A tryptophan on a strand of the target offered its backbone for pairing with the binder, while a second tryptophan, in a loop, presented its ring for packing. The target was the Nudix hydrolase domain of adenine DNA glycosylase from Schizosaccharomyces pombe, and the binder was a 63-residue minibinder. Nothing was measured in the lab: all structures and effects here were computed.

Target sequence: QREERALVVIFQKTDPSTKEKFFLIRKRPSAGLLAGLWDFPTIEFGQESWPKDMDAEFQKSIAQWISNDSRSLIKKYQSRGRYLHIFSHIRKTSHVFYAIASPDIVTNEDFFWISQSDLEHVGMCELGLKNYRAALEIKKRK

Starting binder: MKTKRVEVEADGIRYEAELSADVTEVLEAQSYPMPAGYALLILKVREADGKEVAVASLVRRPQ

Structure prediction before any mutation:
């Protein structure tokens, strides 16, 4: 069974007036696993080993999703650990980060903010939904 | 402070979207089909403070 690895970030921002949570999503590439489905910002490592310093990798990866001028508007982030999802003959492990951003943050093209309500009702791919739950469920344990 | 219902045209189809009340203008719109009779609208909007924001909104496809 092939092992694949990815870094995934669940970016959250909160509308200051309504307190509604929004999450950053993108459409997956038109080829490959789960092609064309909606998912969260991701760096694919494929069959390569994990980077030695995942926090450094997170910091390096931000430029792919967030405009350089607004990187300081990421208020905090934390690792949520690694989660396995099995697809047919692929063992996919996601290293999940959860990041809180200011509502003034500016994203690169092809990334869009969706409300929590819409996200939970949209047909997100199952991999994305598991990663989303991992990012948020640790906060709900108490 | 709240949301409002806005008629949005994307790809020749008129949708009713629930958007932030702060939205003053829809600058660009595209739609993607979704299961169960939904579509995902991909929007660039302008808000009252002049900022442009890229948002996604889940809507019912019209019959």
């Amino acid at each position: 069974q092939r092992e694949e690895r990815a870094l995934v970030v669940i970016f959250q921002k909160t509308d200051p007036s309504t307190k509604e949570k929004f999450f950053l999503i993108r459409k997956r590439p038109s080829a490959g696993l789960l092609a064309g489905l909606w998912d969260f910002p991701t760096i694919e490592f494929g069959q390569e080993s994990w980077p030695k310093d995942m926090d450094a990798e997170f910091q390096k990866s931000i430029a792919q999703w967030i405009s350089n001028d607004s990187r300081s508007l990421i208020k905090k982030y934390q690792s949520r650990g690694r989660y396995l999802h099995i697809f047919s003959h692929i063992r996919k492990t996601s290293h999940v980060f959860y990041a809180i951003a200011s509502p003034d943050i500016v994203t690169n093209e092809d990334f869009f903010w969706i409300s929590q309500s819409d996200l939970e009702h949209v047909g997100m791919c199952e991999l994305g939904l598991k990663n989303y739950r991992a990012a948020l469920e640790i906060k709900k344990r108490k | 402070m709240k949301t409002k219902r806005v008629e949005v045209e994307a790809d020749g189809i008129r949708y009713e979207a629930e958007l932030s009340a702060d939205v003053t203008e829809v600058l660009e719109a595209q739609s993607y089909p979704m299961p169960a009779g939904y579509a995902l609208l991909i929007l660039k909007v302008r808000e009252a403070d002049g900022k442009e924001v890229a948002v996604a909104s889940l809507v019912r496809r019209p019959q």

At the start, A54 and A56 on binder strand 5 made backbone hydrogen bonds with the first tryptophan, target W113. Binder Y32, L40 and I42 gathered around the second, target W38. Each mutant was made from the best design so far, called the template.

## Mutant 1: L19V

L19V shortened a leucine on binder strand 2 that had no lasting contact with the target. Computed binding went down sharply, and the mutant could not be placed reliably. Contacts did not explain this, though the leucine may have supported the binder's own fold.

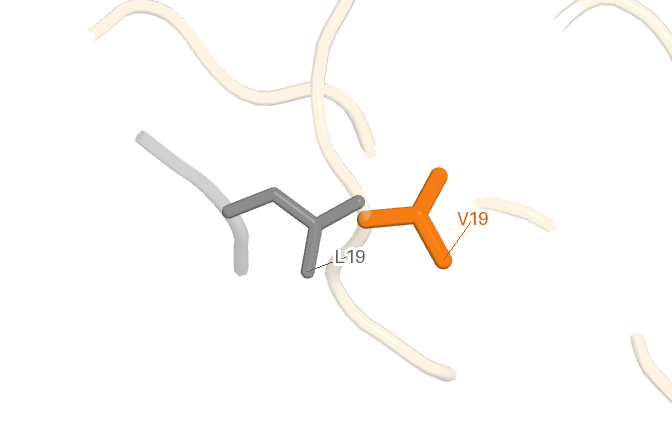
L19V, with the old side chain in gray and the new in orange; target residues, blue in close-ups, are too distant to appear. These views use one predicted model apiece and draw its polar contacts as dashes; a bond that most other predictions lack is treated as absent in the text.

## Mutant 2: V55I

V55I added one carbon to a strand 5 valine that only grazed target F112 and W113. The modelled interaction got stronger, and this mutant became the template. Isoleucine touched the same pair just as lightly, leaving the gain without a clear explanation.

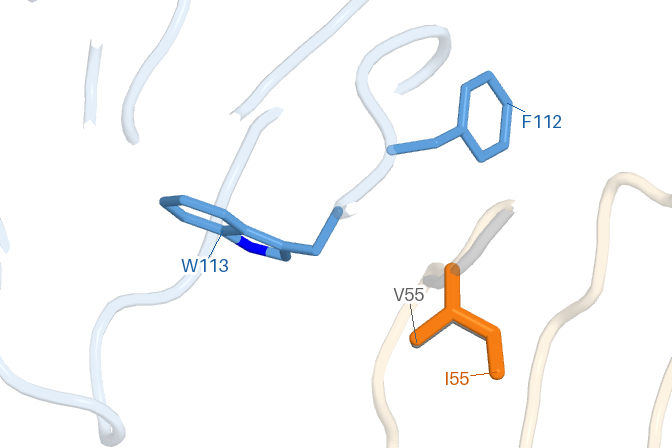
V55I beside target F112 and W113.

## Mutant 3: I42W and V53L

I42W enlarged a strand 4 residue lying against target W38 and F112, while V53L altered a strand 5 residue that brushed target K13 and W113. The calculation strongly disfavored the pair and gave no dependable binding arrangement. Tryptophan may have been too bulky, but neither change was tested alone.

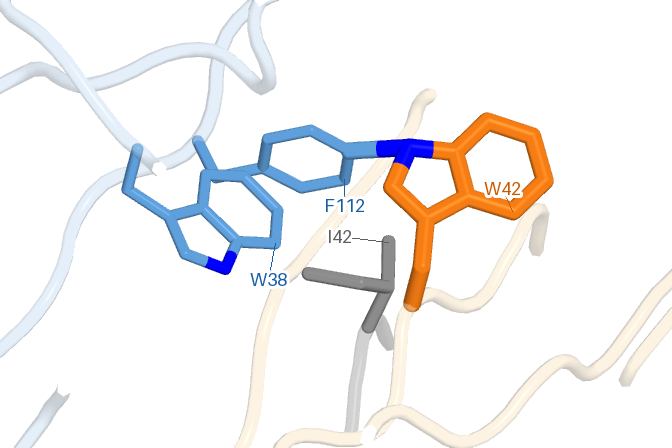
I42W with target W38 and F112.

## Mutant 4: A54N

A54N put an amide on strand 5, where alanine had rested on target F112 and paired with the backbone of target W113. The change was predicted to boost binding and was kept.

Asparagine preserved both contacts and added hydrogen bonds to the backbone of target N108, E109 and F111. Its amide probably helped by satisfying polar groups that a methyl could not. Elsewhere, binder K2 met target T18, and binder D22 no longer sat near the like charge of target D15.

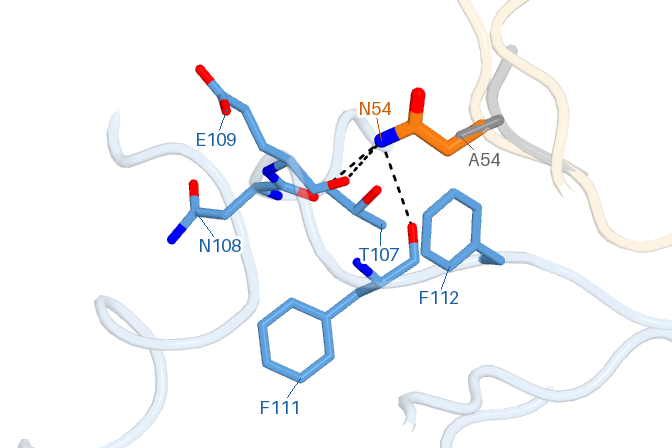
A54N among target T107, N108, E109, F111 and F112.

## Mutant 5: L40F and K51E

L40F enlarged a strand 4 leucine touching target W38 and V122, and K51E reversed the charge of a strand 5 lysine salt-bridged to target D104. The modelled interaction got much weaker, with no trustworthy placement of the binder. Repulsion from D104 and crowding by the new ring were both plausible causes.

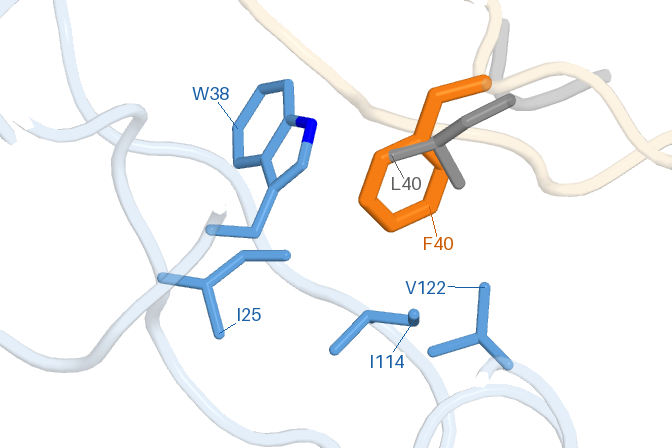
L40F with target I25, W38, I114 and V122.

## Mutant 6: Y32I and A56Y

Y32I removed a strand 3 ring that lay against target K27 and W38. A56Y put a ring on strand 5, where alanine paired with target W113 and touched target I114. Computed binding fell steeply, and no convincing complex emerged. Tyrosine may not have fitted so close to the paired strands, although losing the packing of binder Y32 could also have mattered.

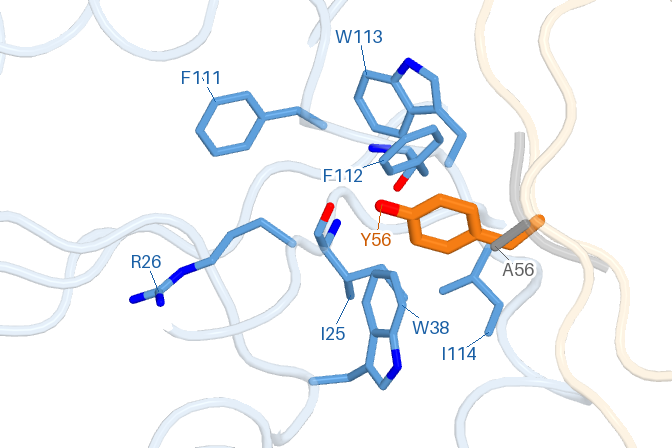
A56Y laid onto the template's pose, near target I25, W38, F112, W113 and I114.

## Mutant 7: I42R

I42R placed a long, positive side chain where isoleucine met target W38 and F112. It was predicted to diminish binding greatly, and the binder's position became uncertain. Arginine probably suited this aromatic patch less well than a nonpolar residue, and nearby target K27 may have repelled it.

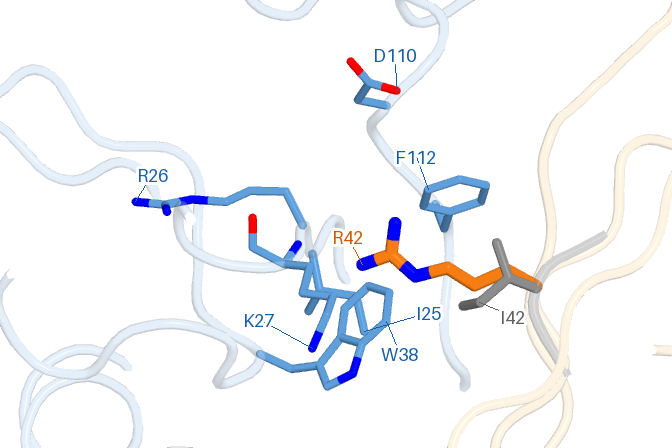
I42R superimposed on the template's pose, near target K27, W38, D110 and F112.

## Mutant 8: T24V and S57K

T24V changed a strand 3 residue with no persistent target contact, and S57K lengthened a strand 5 serine that scarcely reached target D118. Computed binding went up markedly, and both changes entered the template. Binder K57 formed a salt bridge with D118, on a target helix, while binder V24 stayed out of contact. The charge pair was the likelier source of the gain, though valine may have steadied its strand.

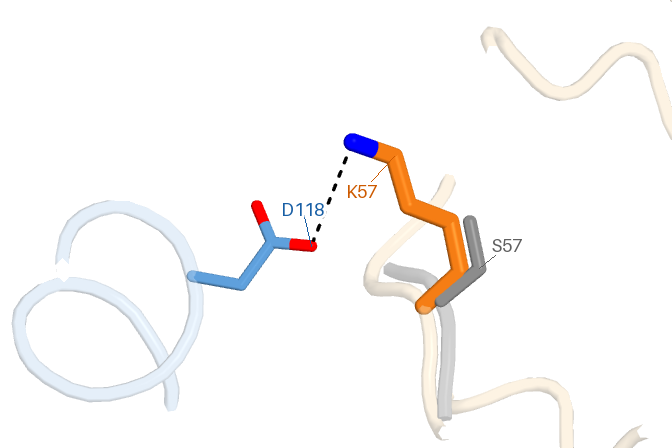
S57K beside target D118.

## Mutant 9: M34S and A56S

M34S shortened a strand 3 methionine resting on target V122. A56S added a hydroxyl to the alanine that paired with target W113 and touched target I114. The calculation heavily disfavored this mutant.

The binder shifted. Its S34 still touched target V122 and hydrogen-bonded to that residue's backbone, and its P35 met target G123. Binder S56 bonded to the backbone of target W113, but lost the backbone pairing and the I114 contact. Binder I42, K51 and N54 also lost their links to target W38, D104 and E109, respectively. The new hydrogen bonds apparently came at the expense of the overall fit.

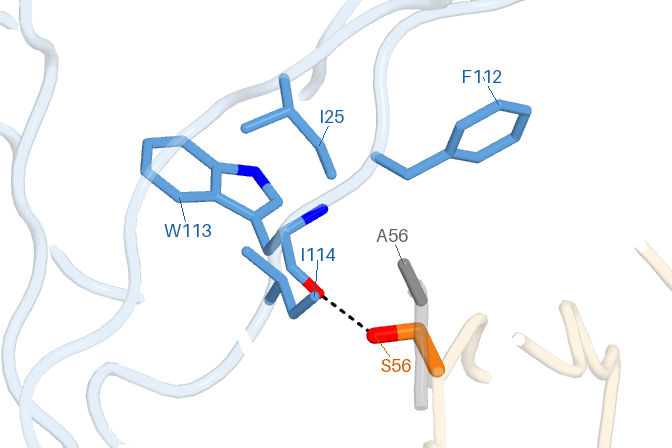
A56S with target I25, F112, W113 and I114.

## Mutant 10: K2S and K57S

K2S shortened a loop lysine that touched target S17 and T18 and bonded to the S17 backbone. K57S removed the lysine paired with target D118. The modelled interaction became far weaker. Binder S2 made no lasting contact, and binder S57 hardly reached the aspartate. This fitted an important role for the salt bridge, without separating it from the loop contacts.

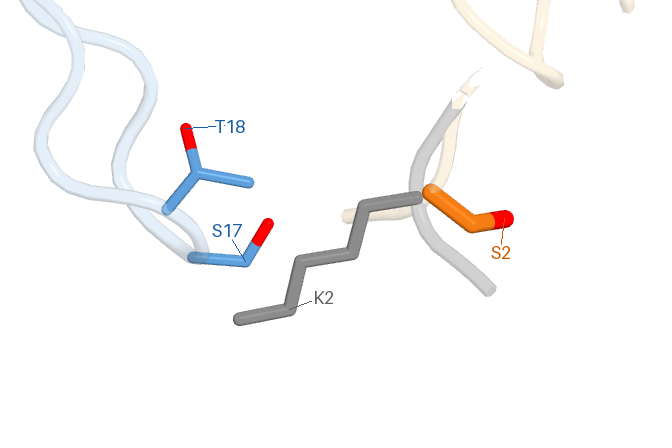
K2S near target S17 and T18.

## Mutant 11: K57E

K57E reversed the charge of the lysine bridging to target D118. Computed binding dropped sharply, and the binder had no reliable placement. This single change tied the loss to position 57, most likely because attraction to the aspartate turned into repulsion.

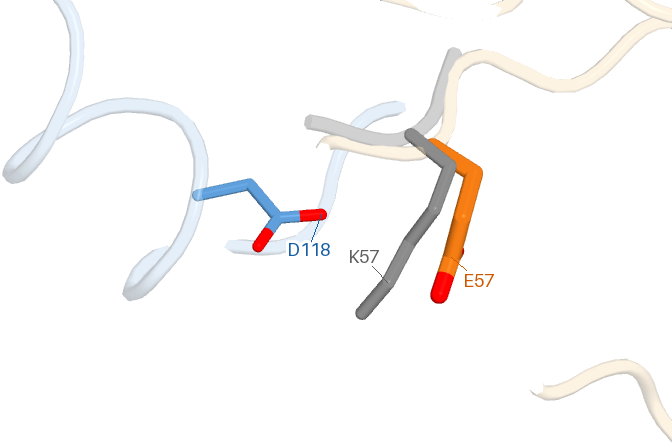
K57E opposite target D118.

## Mutant 12: I42E

I42E introduced an acid where isoleucine contacted target W38 and F112. The calculation disfavored it, though less severely than arginine. Glutamate stayed against F112 and hydrogen-bonded to W38, which probably did not repay the cost of partly burying a charge.

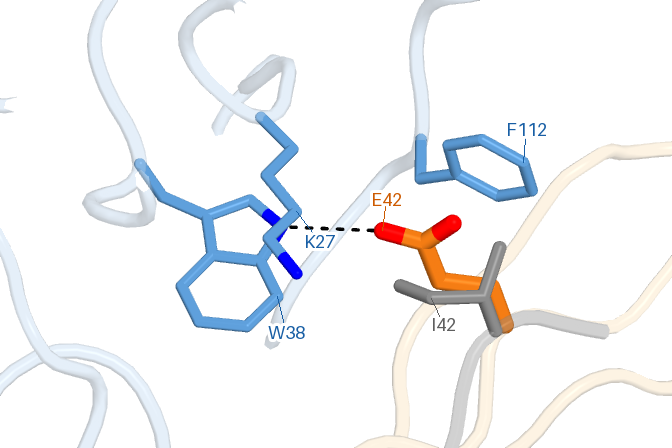
I42E with target K27, W38 and F112.

## Mutant 13: L40F and K51Q

L40F again replaced the leucine against target W38, this time with K51Q, which neutralized the lysine paired with target D104. Together they were predicted to diminish binding substantially. Phenylalanine reached target I25, W38, I114 and V122, while glutamine traded the salt bridge for a hydrogen bond to the D104 backbone. Either the ring fitted poorly despite its wider contacts, or the lost charge pair outweighed them, or both changes hurt.

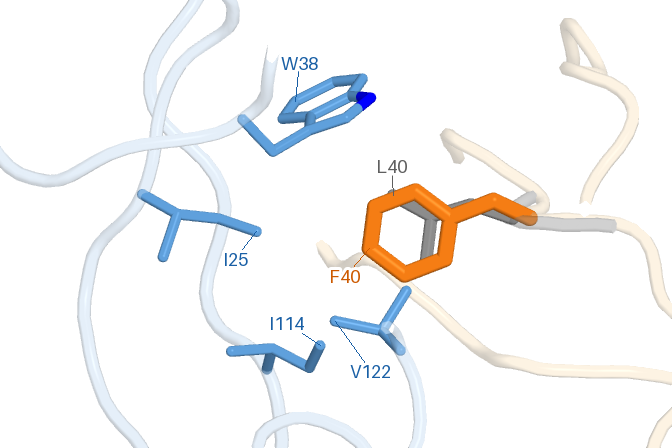
L40F amid target I25, W38, I114 and V122.

## Mutant 14: A21S and N54A

A21S changed a loop residue with no regular target contact, and N54A removed the amide bonded to the backbone of target E109 and F111. Computed binding went down. Binder S21 made no steady contact either, and binder A54 kept only the packing on target F112 and the pairing with target W113. The result mirrored mutant 4, supporting a role for the amide's hydrogen bonds.

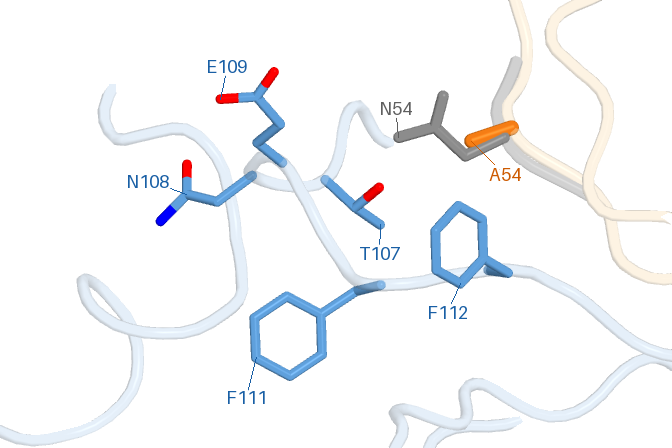
N54A among target T107, N108, E109, F111 and F112.

## Mutant 15: I42F and I55Y

I42F and I55Y replaced two isoleucines with aromatic residues. The first had lain against target W38 and F112, and the second had only skimmed target F112 and W113. The calculation favored the pair, and both were carried forward.

Binder F42 packed against target K27 and F112, while binder Y55 hydrogen-bonded to target K13 and lay on target F22 and W113. Nearby, binder Q30 gained a hydrogen bond to target K27, binder Y32 exchanged that lysine for target L37, and binder Y38 met target H121. Tyrosine seemed to reach a surface the shorter residues had missed, but the credit could not be divided.

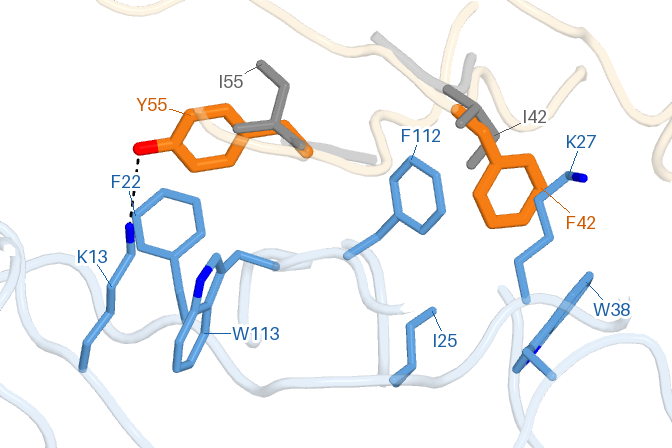
I42F and I55Y with target K13, F22, K27, W38, F112 and W113.

## Mutant 16: Y32R and V53P

Y32R put a charge where tyrosine covered target L37 and W38, and V53P replaced the valine in light contact with target K13 and W113. The modelled interaction weakened greatly, leaving no well-defined complex. Proline, which lacks a backbone NH, may have distorted strand 5, and arginine may have suited the nonpolar patch poorly.

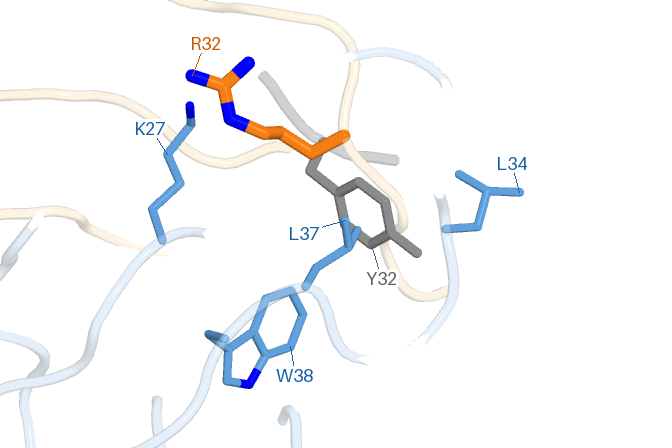
Y32R overlaid on the template's pose, near target K27, L34, L37 and W38.

## Mutant 17: V53D and L58E

V53D made the same peripheral valine acidic. L58E did likewise to a strand 5 leucine that lay against target D118, H121 and V122, with its backbone bonded to D118. Computed binding went down by a wide margin.

Glutamate kept those contacts and hydrogen-bonded to H121, but brought its negative charge close to D118. Binder D53 only brushed target I105, binder Y55 gained packing on target K13, and binder K51 lost its bridge to target D104. Poorer charge matching was the likely cause, from either change or both.

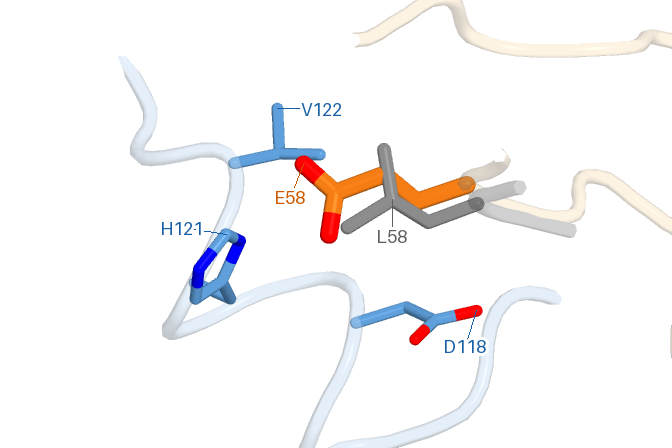
L58E beside target D118, H121 and V122.

## Mutant 18: Y32L and M34N

Y32L replaced the ring against target L37 and W38, and M34N replaced the methionine against target W38 and V122. Computed binding was essentially unchanged, so the template was retained. Leucine touched target G36 and L37, and asparagine bonded to the backbone of target V122. Binder Q30 and L40 gained packing on target K27 and V122, respectively, while binder Y38 left target H121. Gains and losses apparently balanced.

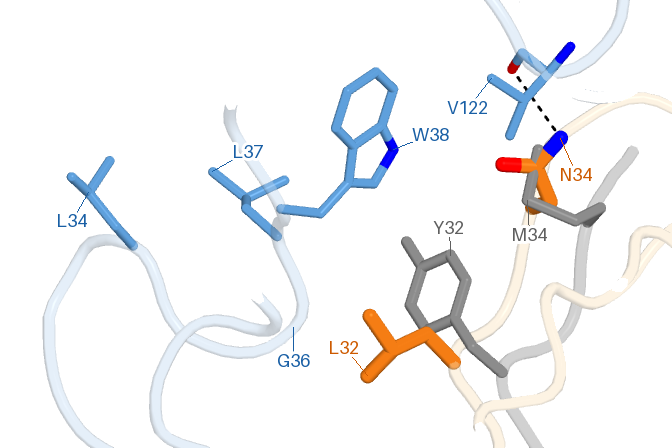
Y32L and M34N with target L34, G36, L37, W38 and V122.

## Mutant 19: L43Q

L43Q put a polar residue on strand 4, where leucine made only glancing contact with target F112. It was predicted to diminish binding severely, and no reliable arrangement was found. So slight a contact did not explain the loss; the leucine may instead have stabilized the binder's fold.

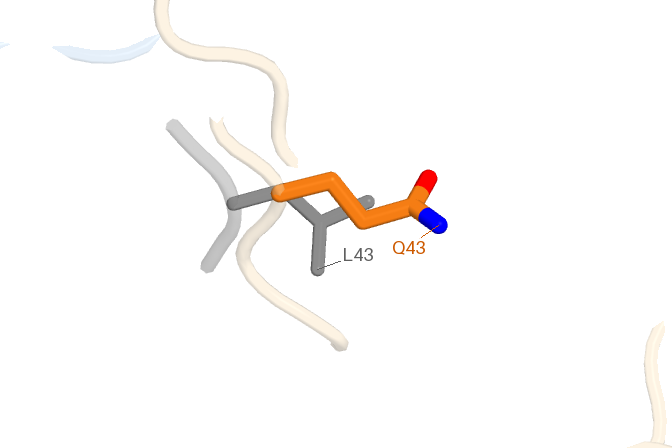
L43Q, with no target residue near enough to be drawn.

## The design and its site

Mutant 15 was the best design overall, with a modelled interaction far stronger than at the start and a confidently predicted interface. It carried T24V, I42F, A54N, V55Y and S57K.

Final binder: MKTKRVEVEADGIRYEAELSADVVEVLEAQSYPMPAGYALLFLKVREADGKEVNYAKLVRRPQ

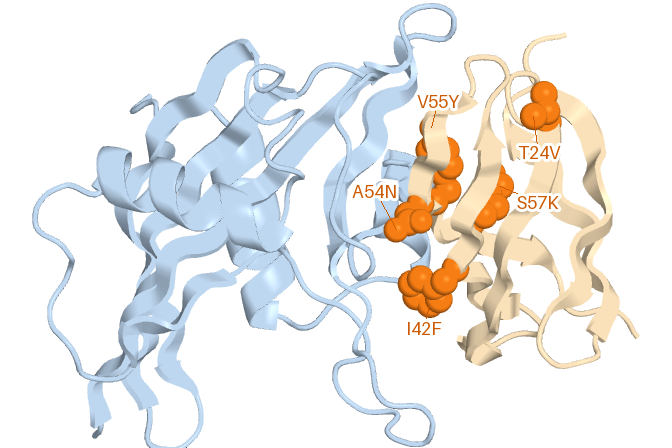
The final complex, with the target in pale blue, the binder in pale orange and side chains that differ from the start as orange spheres.

The predictions favored an interface built on binder strand 5, paired with target W113 through positions 54 and 56. The preferred strand had asparagine at 54 to bond with the target's backbone, a small alanine at 56 against target I114, and leucine at 58 against the target helix. Lysines at 57 and 51 faced target D118 and D104, with firmer evidence for 57. Tyrosine at 55 and phenylalanine at 42 were favored as a pair. Binder positions 32, 34 and 40 supplied nonpolar cover for target W38, although leucine at 32 with asparagine at 34 served about equally well.

The calculation disfavored either charge at 42, an acid at 57, and the changes tried at binder L19 and L43, despite their minimal target contact. Larger or polar residues at 56, phenylalanine at 40, tryptophan at 42, loss of lysine at 51, substitutions at 53 and an acid at 58 also looked worth avoiding, though each was tested only alongside another change.